Mutating a minibinder against general stress protein 13

The target was general stress protein 13 from Spiroplasma.

Target sequence: MYDKNNKIIVKITNITPYGAFCRAERADGLIHISEVSDYFVKDIKDFFDIGDEIEVDVLDFNIVRKHLKLSYKNCHPELLKNDDKEIQEIKTAFQNLNKKQNKTDNIENINKINENE

Starting binder sequence: MKEEQFEMMIDSIKEYSKKPETKEKMENFYEAFLEYEKNGKYEDLSEWLDKEEVKKMKEVFEKDFLGLQ

Backbone model:
């Protein structure tokens, strides 16, 4: 569930000048200010309010403490500088391919037929 | 603030102090601690940190971000 590079929905529970604290179903997390945007962030409240439910990327999960290290910018390519944007787009495409393979084993043949046109 | 949140913040400071791309953001945050120590009136810090937390966080910044012993 909280594997590195997964996208999850979290609820903002507190905002500080250093970052935003979040709650997921079974863990608490922090979005460091540098994970909000690669560009200048004047105020984290320009991006979030307390109570917002937002999509974030899991950078790391401490299983013992149940603490998440989270990234907002990894879900928003416009907030990333060039190399990181391409890497995230590739990771997202790979995750979508894996979901189709895992959930649609019976439909796999239909997709192959469409490719042959 | 809650002990778990403070632990997450301290761990994050130690991790991001190693990343050169965060330098400007980390410097701006550290300057808030210096203003609090100098004037005792930096309102943003006192809303979410008590005196002991401010002291401990400043020590972590000095050690891990600035490399002071």
């Amino acid at each position: 569930m909280y594997d590195k590079n997964n996208k999850i929905i979290v609820k903002i529970t507190n905002i500080t000048p250093y970052g935003a604290f979040c709650r997921a179903e079974r863990a608490d997390g922090l979005i460091h200010i540098s994970e909000v945007s690669d560009y200048f962030v004047k105020d984290i409240k320009d991006f979030f309010d307390i109570g917002d439910e937002i999509e974030v990327d899991v950078l790391d999960f401490n299983i013992v403490r149940k603490h998440l290290k989270l990234s907002y910018k990894n879900c928003h390519p416009e907030l990333l500088k060039n190399d990181d944007k391409e890497i995230q787009e590739i990771k997202t495409a790979f995750q979508n391919l894996n979901k189709k393979q895992n959930k649609t084993d019976n439909i796999e043949n239909i997709n192959k037929i469409n490719e042959n046109e | 603030m809650k002990e778990e949140q403070f632990e997450m913040m301290i761990d994050s400071i130690k991790e991001y102090s190693k990343k050169p791309e965060t330098k400007e953001k980390m410097e701006n945050f550290y300057e808030a601690f210096l203003e609090y120590e100098k004037n005792g009136k930096y309102e943003d810090l006192s809303e979410w940190l008590d005196k002991e937390e401010v002291k401990k966080m400043k020590e972590v910044f000095e050690k891990d971000f600035l490399g002071l012993q």

Every structure here, and every gain, loss or tie in binding, was computed rather than measured.

We began with Q5E, in the binder's first helix, where the glutamine lay against the target's F21. Carrying Q5E, the binder was predicted to bind about as well as the starting design, which remained the incumbent. The glutamate kept the F21 contact and added a hydrogen bond to the target's N14. The two side chains are nearly the same shape, which probably made the exchange easy.

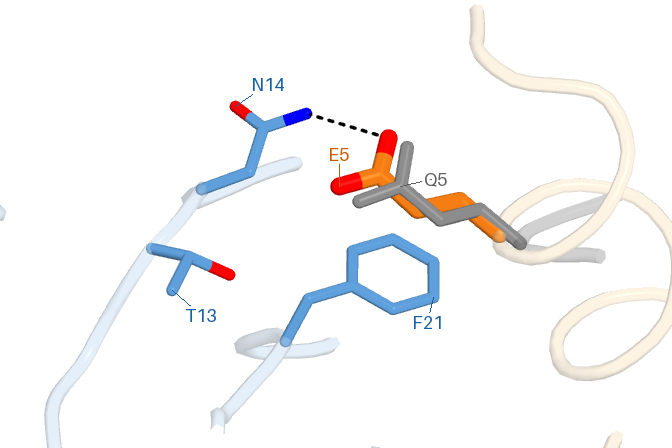
Q5E beside target residues T13, N14 and F21, with the old side chain in gray, the new one in orange and the target's residues in blue. In every panel, a dashed line is a polar contact in that particular model; the text goes by what most predictions agree on, which may be fewer bonds.

Further along that helix, S12 rested on the target's Y18 and hydrogen-bonded to it. The binder was changed by S12Y, and what followed was a large impairment in predicted binding. The variant could not be placed on the target with confidence, and we kept the incumbent. A tyrosine ring was probably too bulky for the space a serine had occupied.

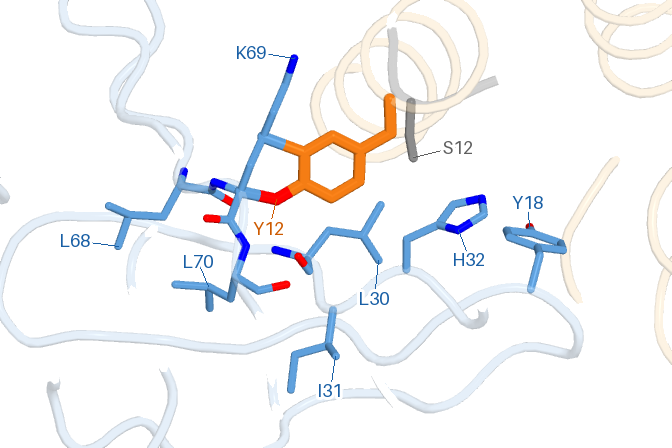
S12Y with target residues Y18, L30, H32 and K69.

The next step paired Y16E with W48I. The binder's Y16 lay against the target's H32 and E35, hydrogen-bonding to the latter, while W48, in the third helix, touched the target's T16. When both mutations were introduced, predicted binding declined steeply, and they were dropped. No reliable pose emerged. An acid beside the target's E35 could have been repelled, and isoleucine offers less surface than tryptophan, but we could not separate the effects.

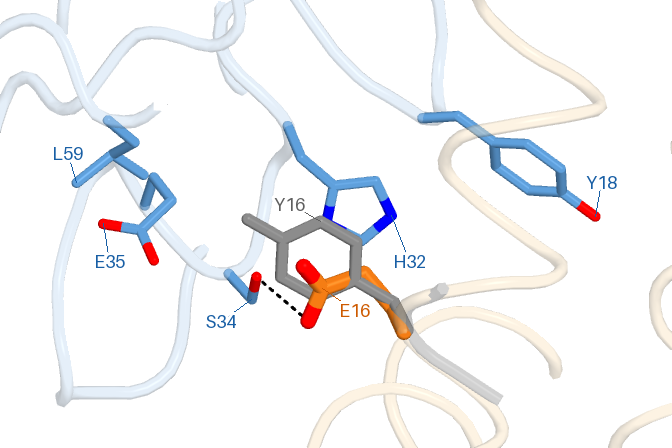
Y16E with target residues Y18, H32, S34 and E35.

Then came K25Y, in the second helix, where the lysine leaned on the target's I33 and S34. Against the target, K25Y made for a better predicted binder, and this became the incumbent. The tyrosine kept both contacts, reached the target's F40 and hydrogen-bonded to the backbone of V41. The binder's E24 also met F40, while its T22 and M26 lost contacts. A ring with a polar tip seemed well suited to a loop offering both an aromatic side chain and accessible backbone.

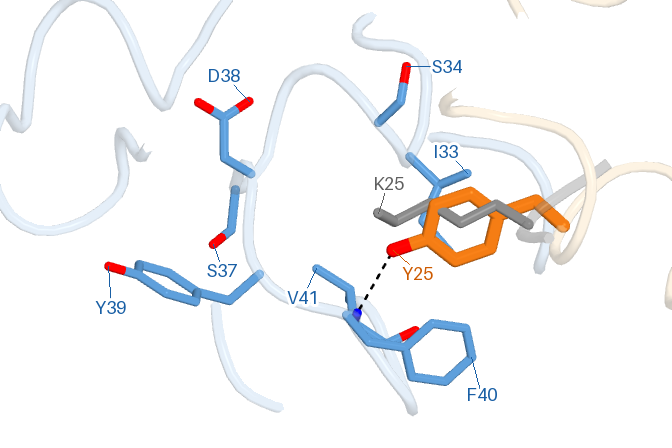
K25Y with target residues I33, S34, F40 and V41.

Y16F removed just the hydroxyl from the binder's tyrosine that touched the target's H32 and hydrogen-bonded to E35. Carrying Y16F, the binder was impaired in predicted binding, so the incumbent stayed. The ring still touched both residues, but the hydrogen bond was gone. Presumably a wholly nonpolar side chain was a poor neighbor for the target's carboxylate.

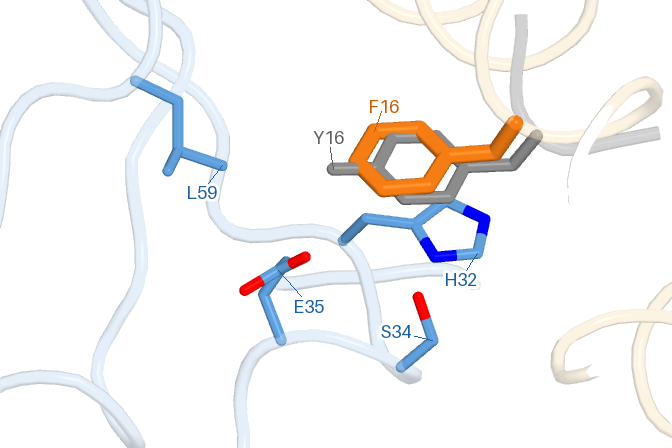
Y16F with target residues H32, S34 and E35.

E4Q and M8Y came together in the first helix. The binder's E4 hydrogen-bonded to the target's H67 and sat near the like-charged D28, while M8 nestled among the target's F21, D28, G29 and H67. The binder was changed by this pair, and predicted binding suffered, so neither was kept. The tyrosine made hydrogen bonds to the backbone of the target's L30 and L68, but the glutamine found no steady partner, and the binder's Y16 lost its bond to E35. The losses may have outweighed the new bonds, though neither mutation could be blamed individually.

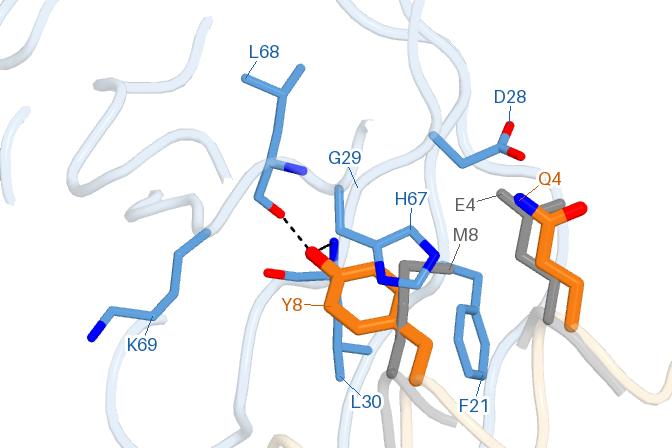
M8Y and E4Q with target residues F21, D28, G29, L30, H67 and L68.

E4D and E7D shortened two of the binder's acids, the first bonded to the target's H67 and the second salt-bridged to R65. When they were introduced, predicted binding held about steady, and the incumbent was retained. D4 kept the H67 bond, whereas D7 only grazed R65 and H67, apparently too short for the bridge. Either that bridge mattered little here or something offset its loss.

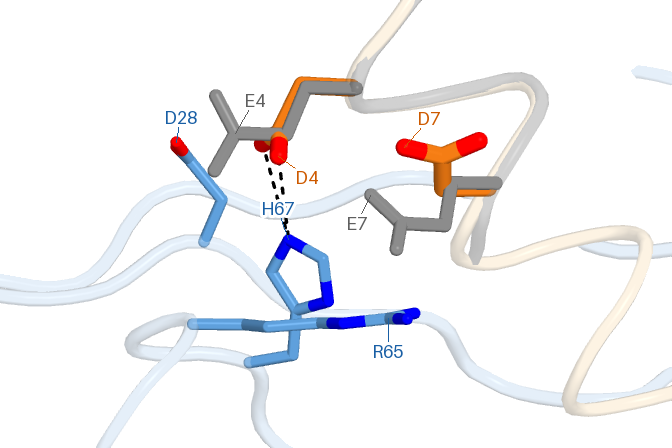
E4D and E7D with target residues D28, R65 and H67.

We returned to position 12 with S12D. In the incumbent's model, the serine now only brushed the target's L30 and H32. Against the target, S12D made for a far better predicted binder, the new incumbent. The aspartate hydrogen-bonded to the target's Y18 and lay against both Y18 and L30. Elsewhere, the binder's Q5 gained a bond to N14, while M9 left the target's T16 and F21. Aspartate probably supplied a good hydrogen-bond acceptor while staying compact enough to fit where tyrosine had not.

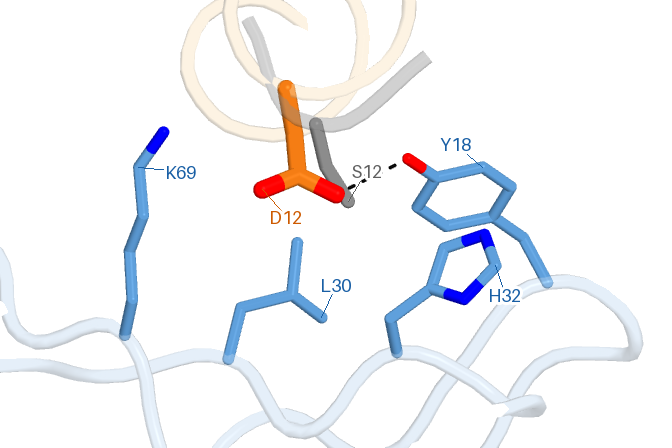
S12D with target residues Y18, L30, H32 and K69.

Next was Q5I, replacing the glutamine that now bonded to the target's N14 as well as touching F21. Carrying Q5I, the binder was severely impaired in predicted binding, and the mutation was discarded. The model gave no trustworthy pose. Isoleucine has no polar tip to offer N14, and its branched shape may have fitted poorly.

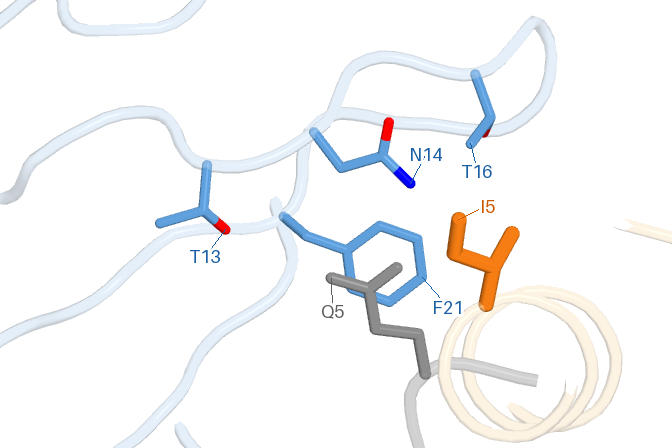
Q5I, laid onto the earlier design's pose, with target residues T13, N14, T16 and F21.

Q5E was then combined with W48F. The binder's glutamine still met the target's N14 and F21, and its tryptophan spanned the target's T16, P17 and Y18. The binder was changed by both, and the predicted result was weaker binding, leaving the incumbent in place. E5 kept the N14 bond, while F48 touched the target's I15, T16 and P17 but missed Y18. Since Q5E alone had been neutral earlier, the smaller ring was the likelier cause.

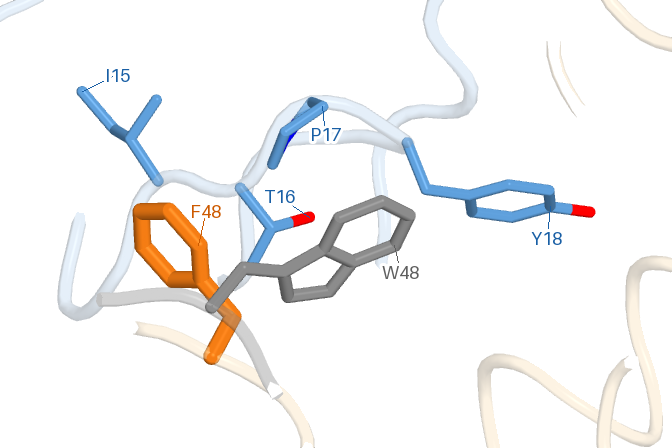
W48F with target residues I15, T16, P17 and Y18.

Another step joined Q5E to E4D, at the binder's residues bonded to the target's N14 and H67, respectively. When these were introduced, predicted binding improved, and both passed into a new incumbent. The two hydrogen bonds survived, E5 also pressed against N14, and the binder's D11 gained a salt bridge to the target's R65, although D4 sat near the like-charged D28. Each mutation had appeared in a neutral step before, so the gain may have depended on their pairing or on the changed background.

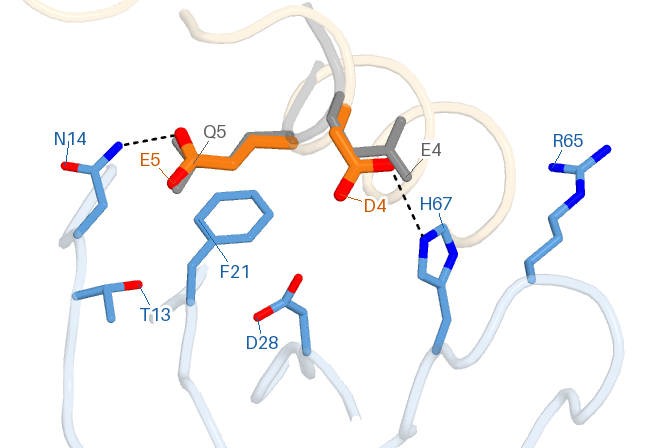
Q5E and E4D with target residues N14, F21, D28, R65 and H67.

W48F was now tried alone, again replacing the tryptophan across the target's T16, P17 and Y18. Against the target, it made for a far worse predicted binder, and we kept the tryptophan. The phenylalanine reached T16 and P17 but not Y18, and the binder's D12 lost its hydrogen bond to Y18 too. The larger ring probably helped hold this target loop against the binder.

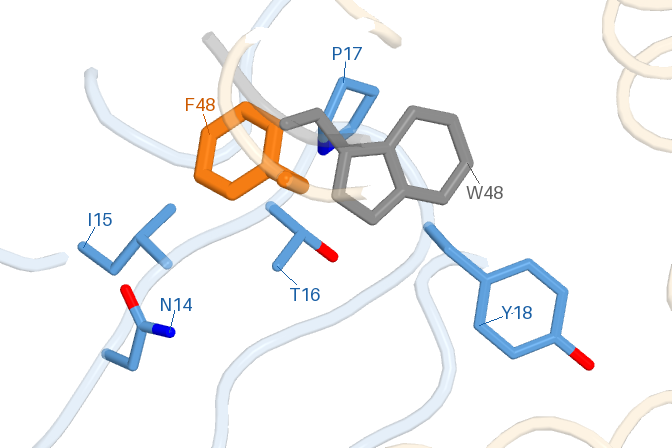
W48F with target residues T16, P17 and Y18.

I13V, Y16K, N28R and V54I arrived together. The binder's I13 touched the target's Y18, and its Y16 met H32 and E35. Its N28, in the second helix, and V54, in the fourth, had no lasting target contact. Carrying all four, the binder was improved in predicted binding and became the incumbent. V13 stayed on Y18 and gained a backbone hydrogen bond to it, K16 touched H32, R28 reached the target's F40, and I54 stayed clear. The binder's E7 took over the R65 bridge from D11. No single mutation could take the credit, but the hydrogen bond from position 16 to E35 was evidently dispensable in this combination.

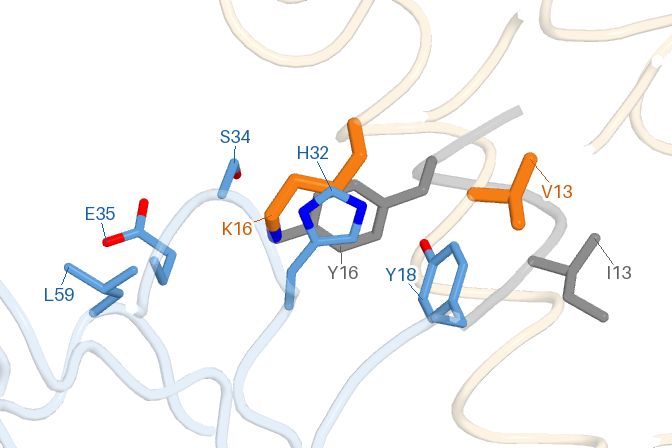
Y16K and I13V with target residues Y18, H32, S34 and E35.

P20E altered a proline in the binder's second helix that had no steady contact with the target. The binder was changed by this one mutation, and a large loss of predicted binding followed, so the proline stayed. The glutamate found no partner either, but the binder's T22 came off the target's H32, and its E24 and Y25 came off F40. The proline may have been setting the position of that helix.

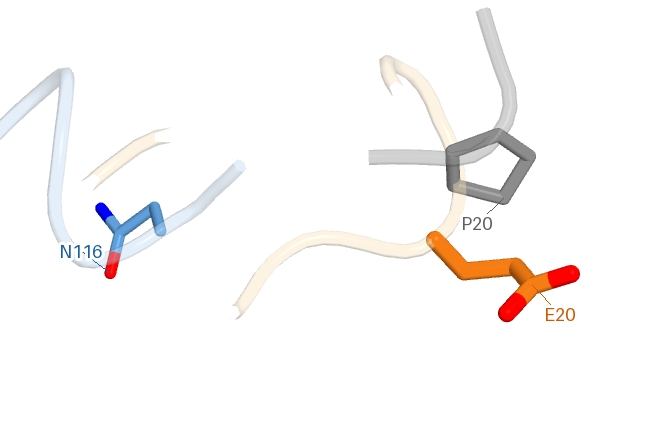
P20E with target residue N116.

W48F was tried in this newer incumbent, whose tryptophan still covered the target's T16, P17 and Y18. When it was introduced, predicted binding declined sharply, and it was set aside. This time there was no dependable pose at all, which again suggested that the site needed the full tryptophan ring.

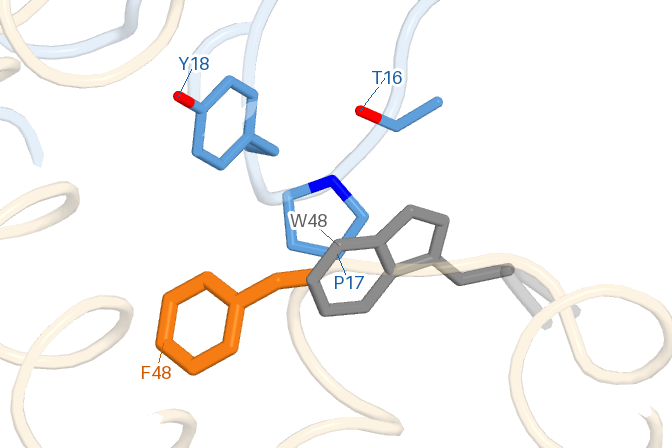
W48F, laid onto the earlier design's pose, with target residues T16, P17 and Y18.

K16R exchanged one positive side chain for another, where the binder's lysine rested on the target's H32. Against the target, K16R made for a much worse predicted binder, and the lysine remained. Arginine still touched H32, while the binder's M26 lost its contact with the target's Y18. These contacts did not explain so large a drop, but positive charge alone was apparently not enough.

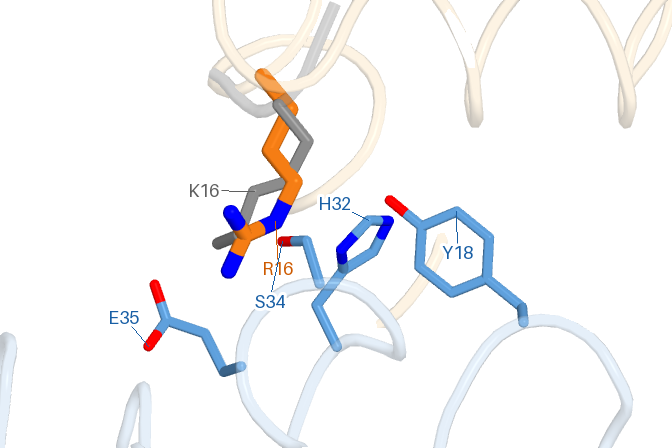
K16R with target residues Y18, H32, S34 and E35.

E7W was paired with K23H. The binder's E7 formed the salt bridge to the target's R65, and K23, in the second helix, had no stable target contact. Carrying both, the binder was greatly impaired in predicted binding, and the incumbent stood. The tryptophan lay against the target's R65 and H67, while H23 stayed out of contact. Losing the bridge had been tolerated in the step with E7D, so the added bulk or the histidine may have contributed.

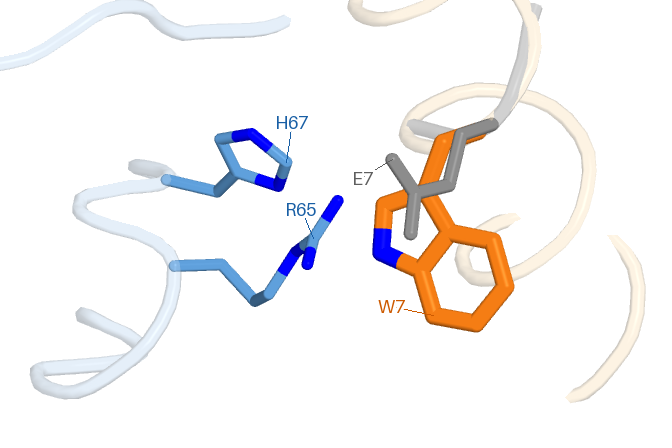
E7W with target residues R65 and H67.

M26H replaced the second-helix methionine that rested on the target's Y18. The binder was changed by M26H, and what followed was a steep fall in predicted binding, so it was not kept. The variant had no convincing pose. A rigid, polar ring may have disturbed the packing around Y18 or within the binder itself.

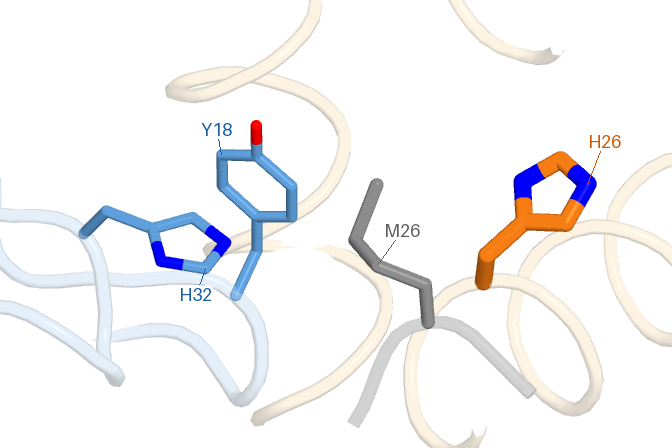
M26H, laid onto the earlier design's pose, with target residues Y18 and H32.

The best design overall was therefore the incumbent carrying E4D, Q5E, S12D, I13V, Y16K, K25Y, N28R and V54I. It had a confidently modelled interface and was predicted to bind far better than the starting design.

Final binder sequence: MKEDEFEMMIDDVKEKSKKPETKEYMERFYEAFLEYEKNGKYEDLSEWLDKEEIKKMKEVFEKDFLGLQ

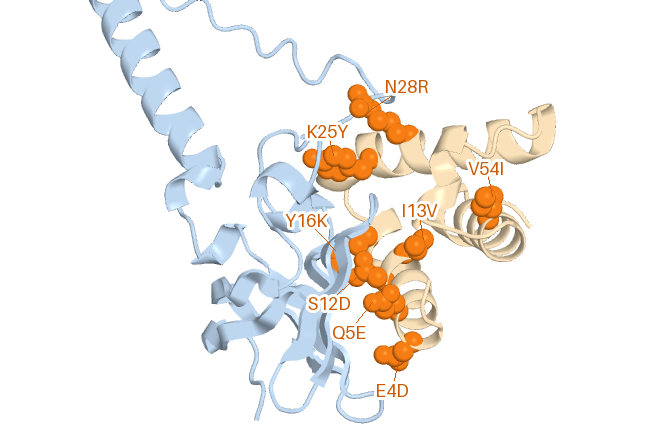
The whole final complex, with the target pale blue, the binder pale orange and the side chains that differ from the start as orange spheres.

So what did this target want from a binder? The predictions favored, above all, close company for the target's Y18, supplied by the binder's M9, D12, V13, M26, F29 and W48. They called for a compact hydrogen-bond acceptor at position 12, methionine over histidine at 26, and a full tryptophan at 48. They also favored tyrosine at binder position 25, reaching the target's F40 and the backbone of V41.

Along the first helix, the best models had an acid at 4 for the target's H67, glutamate or glutamine at 5 for N14, and methionine at 8 against F21 and L30. The binder's E7 and E15 paired with the target's R65 and K69, though E15 was never varied. Position 16 was particular, accommodating tyrosine or, alongside other mutations, lysine.

The predictions argued against a bulky ring at binder position 12, isoleucine at 5, phenylalanine or arginine at 16, and a smaller side chain at 48. They also favored keeping the binder's P20, which seemed to support the interface without being part of it.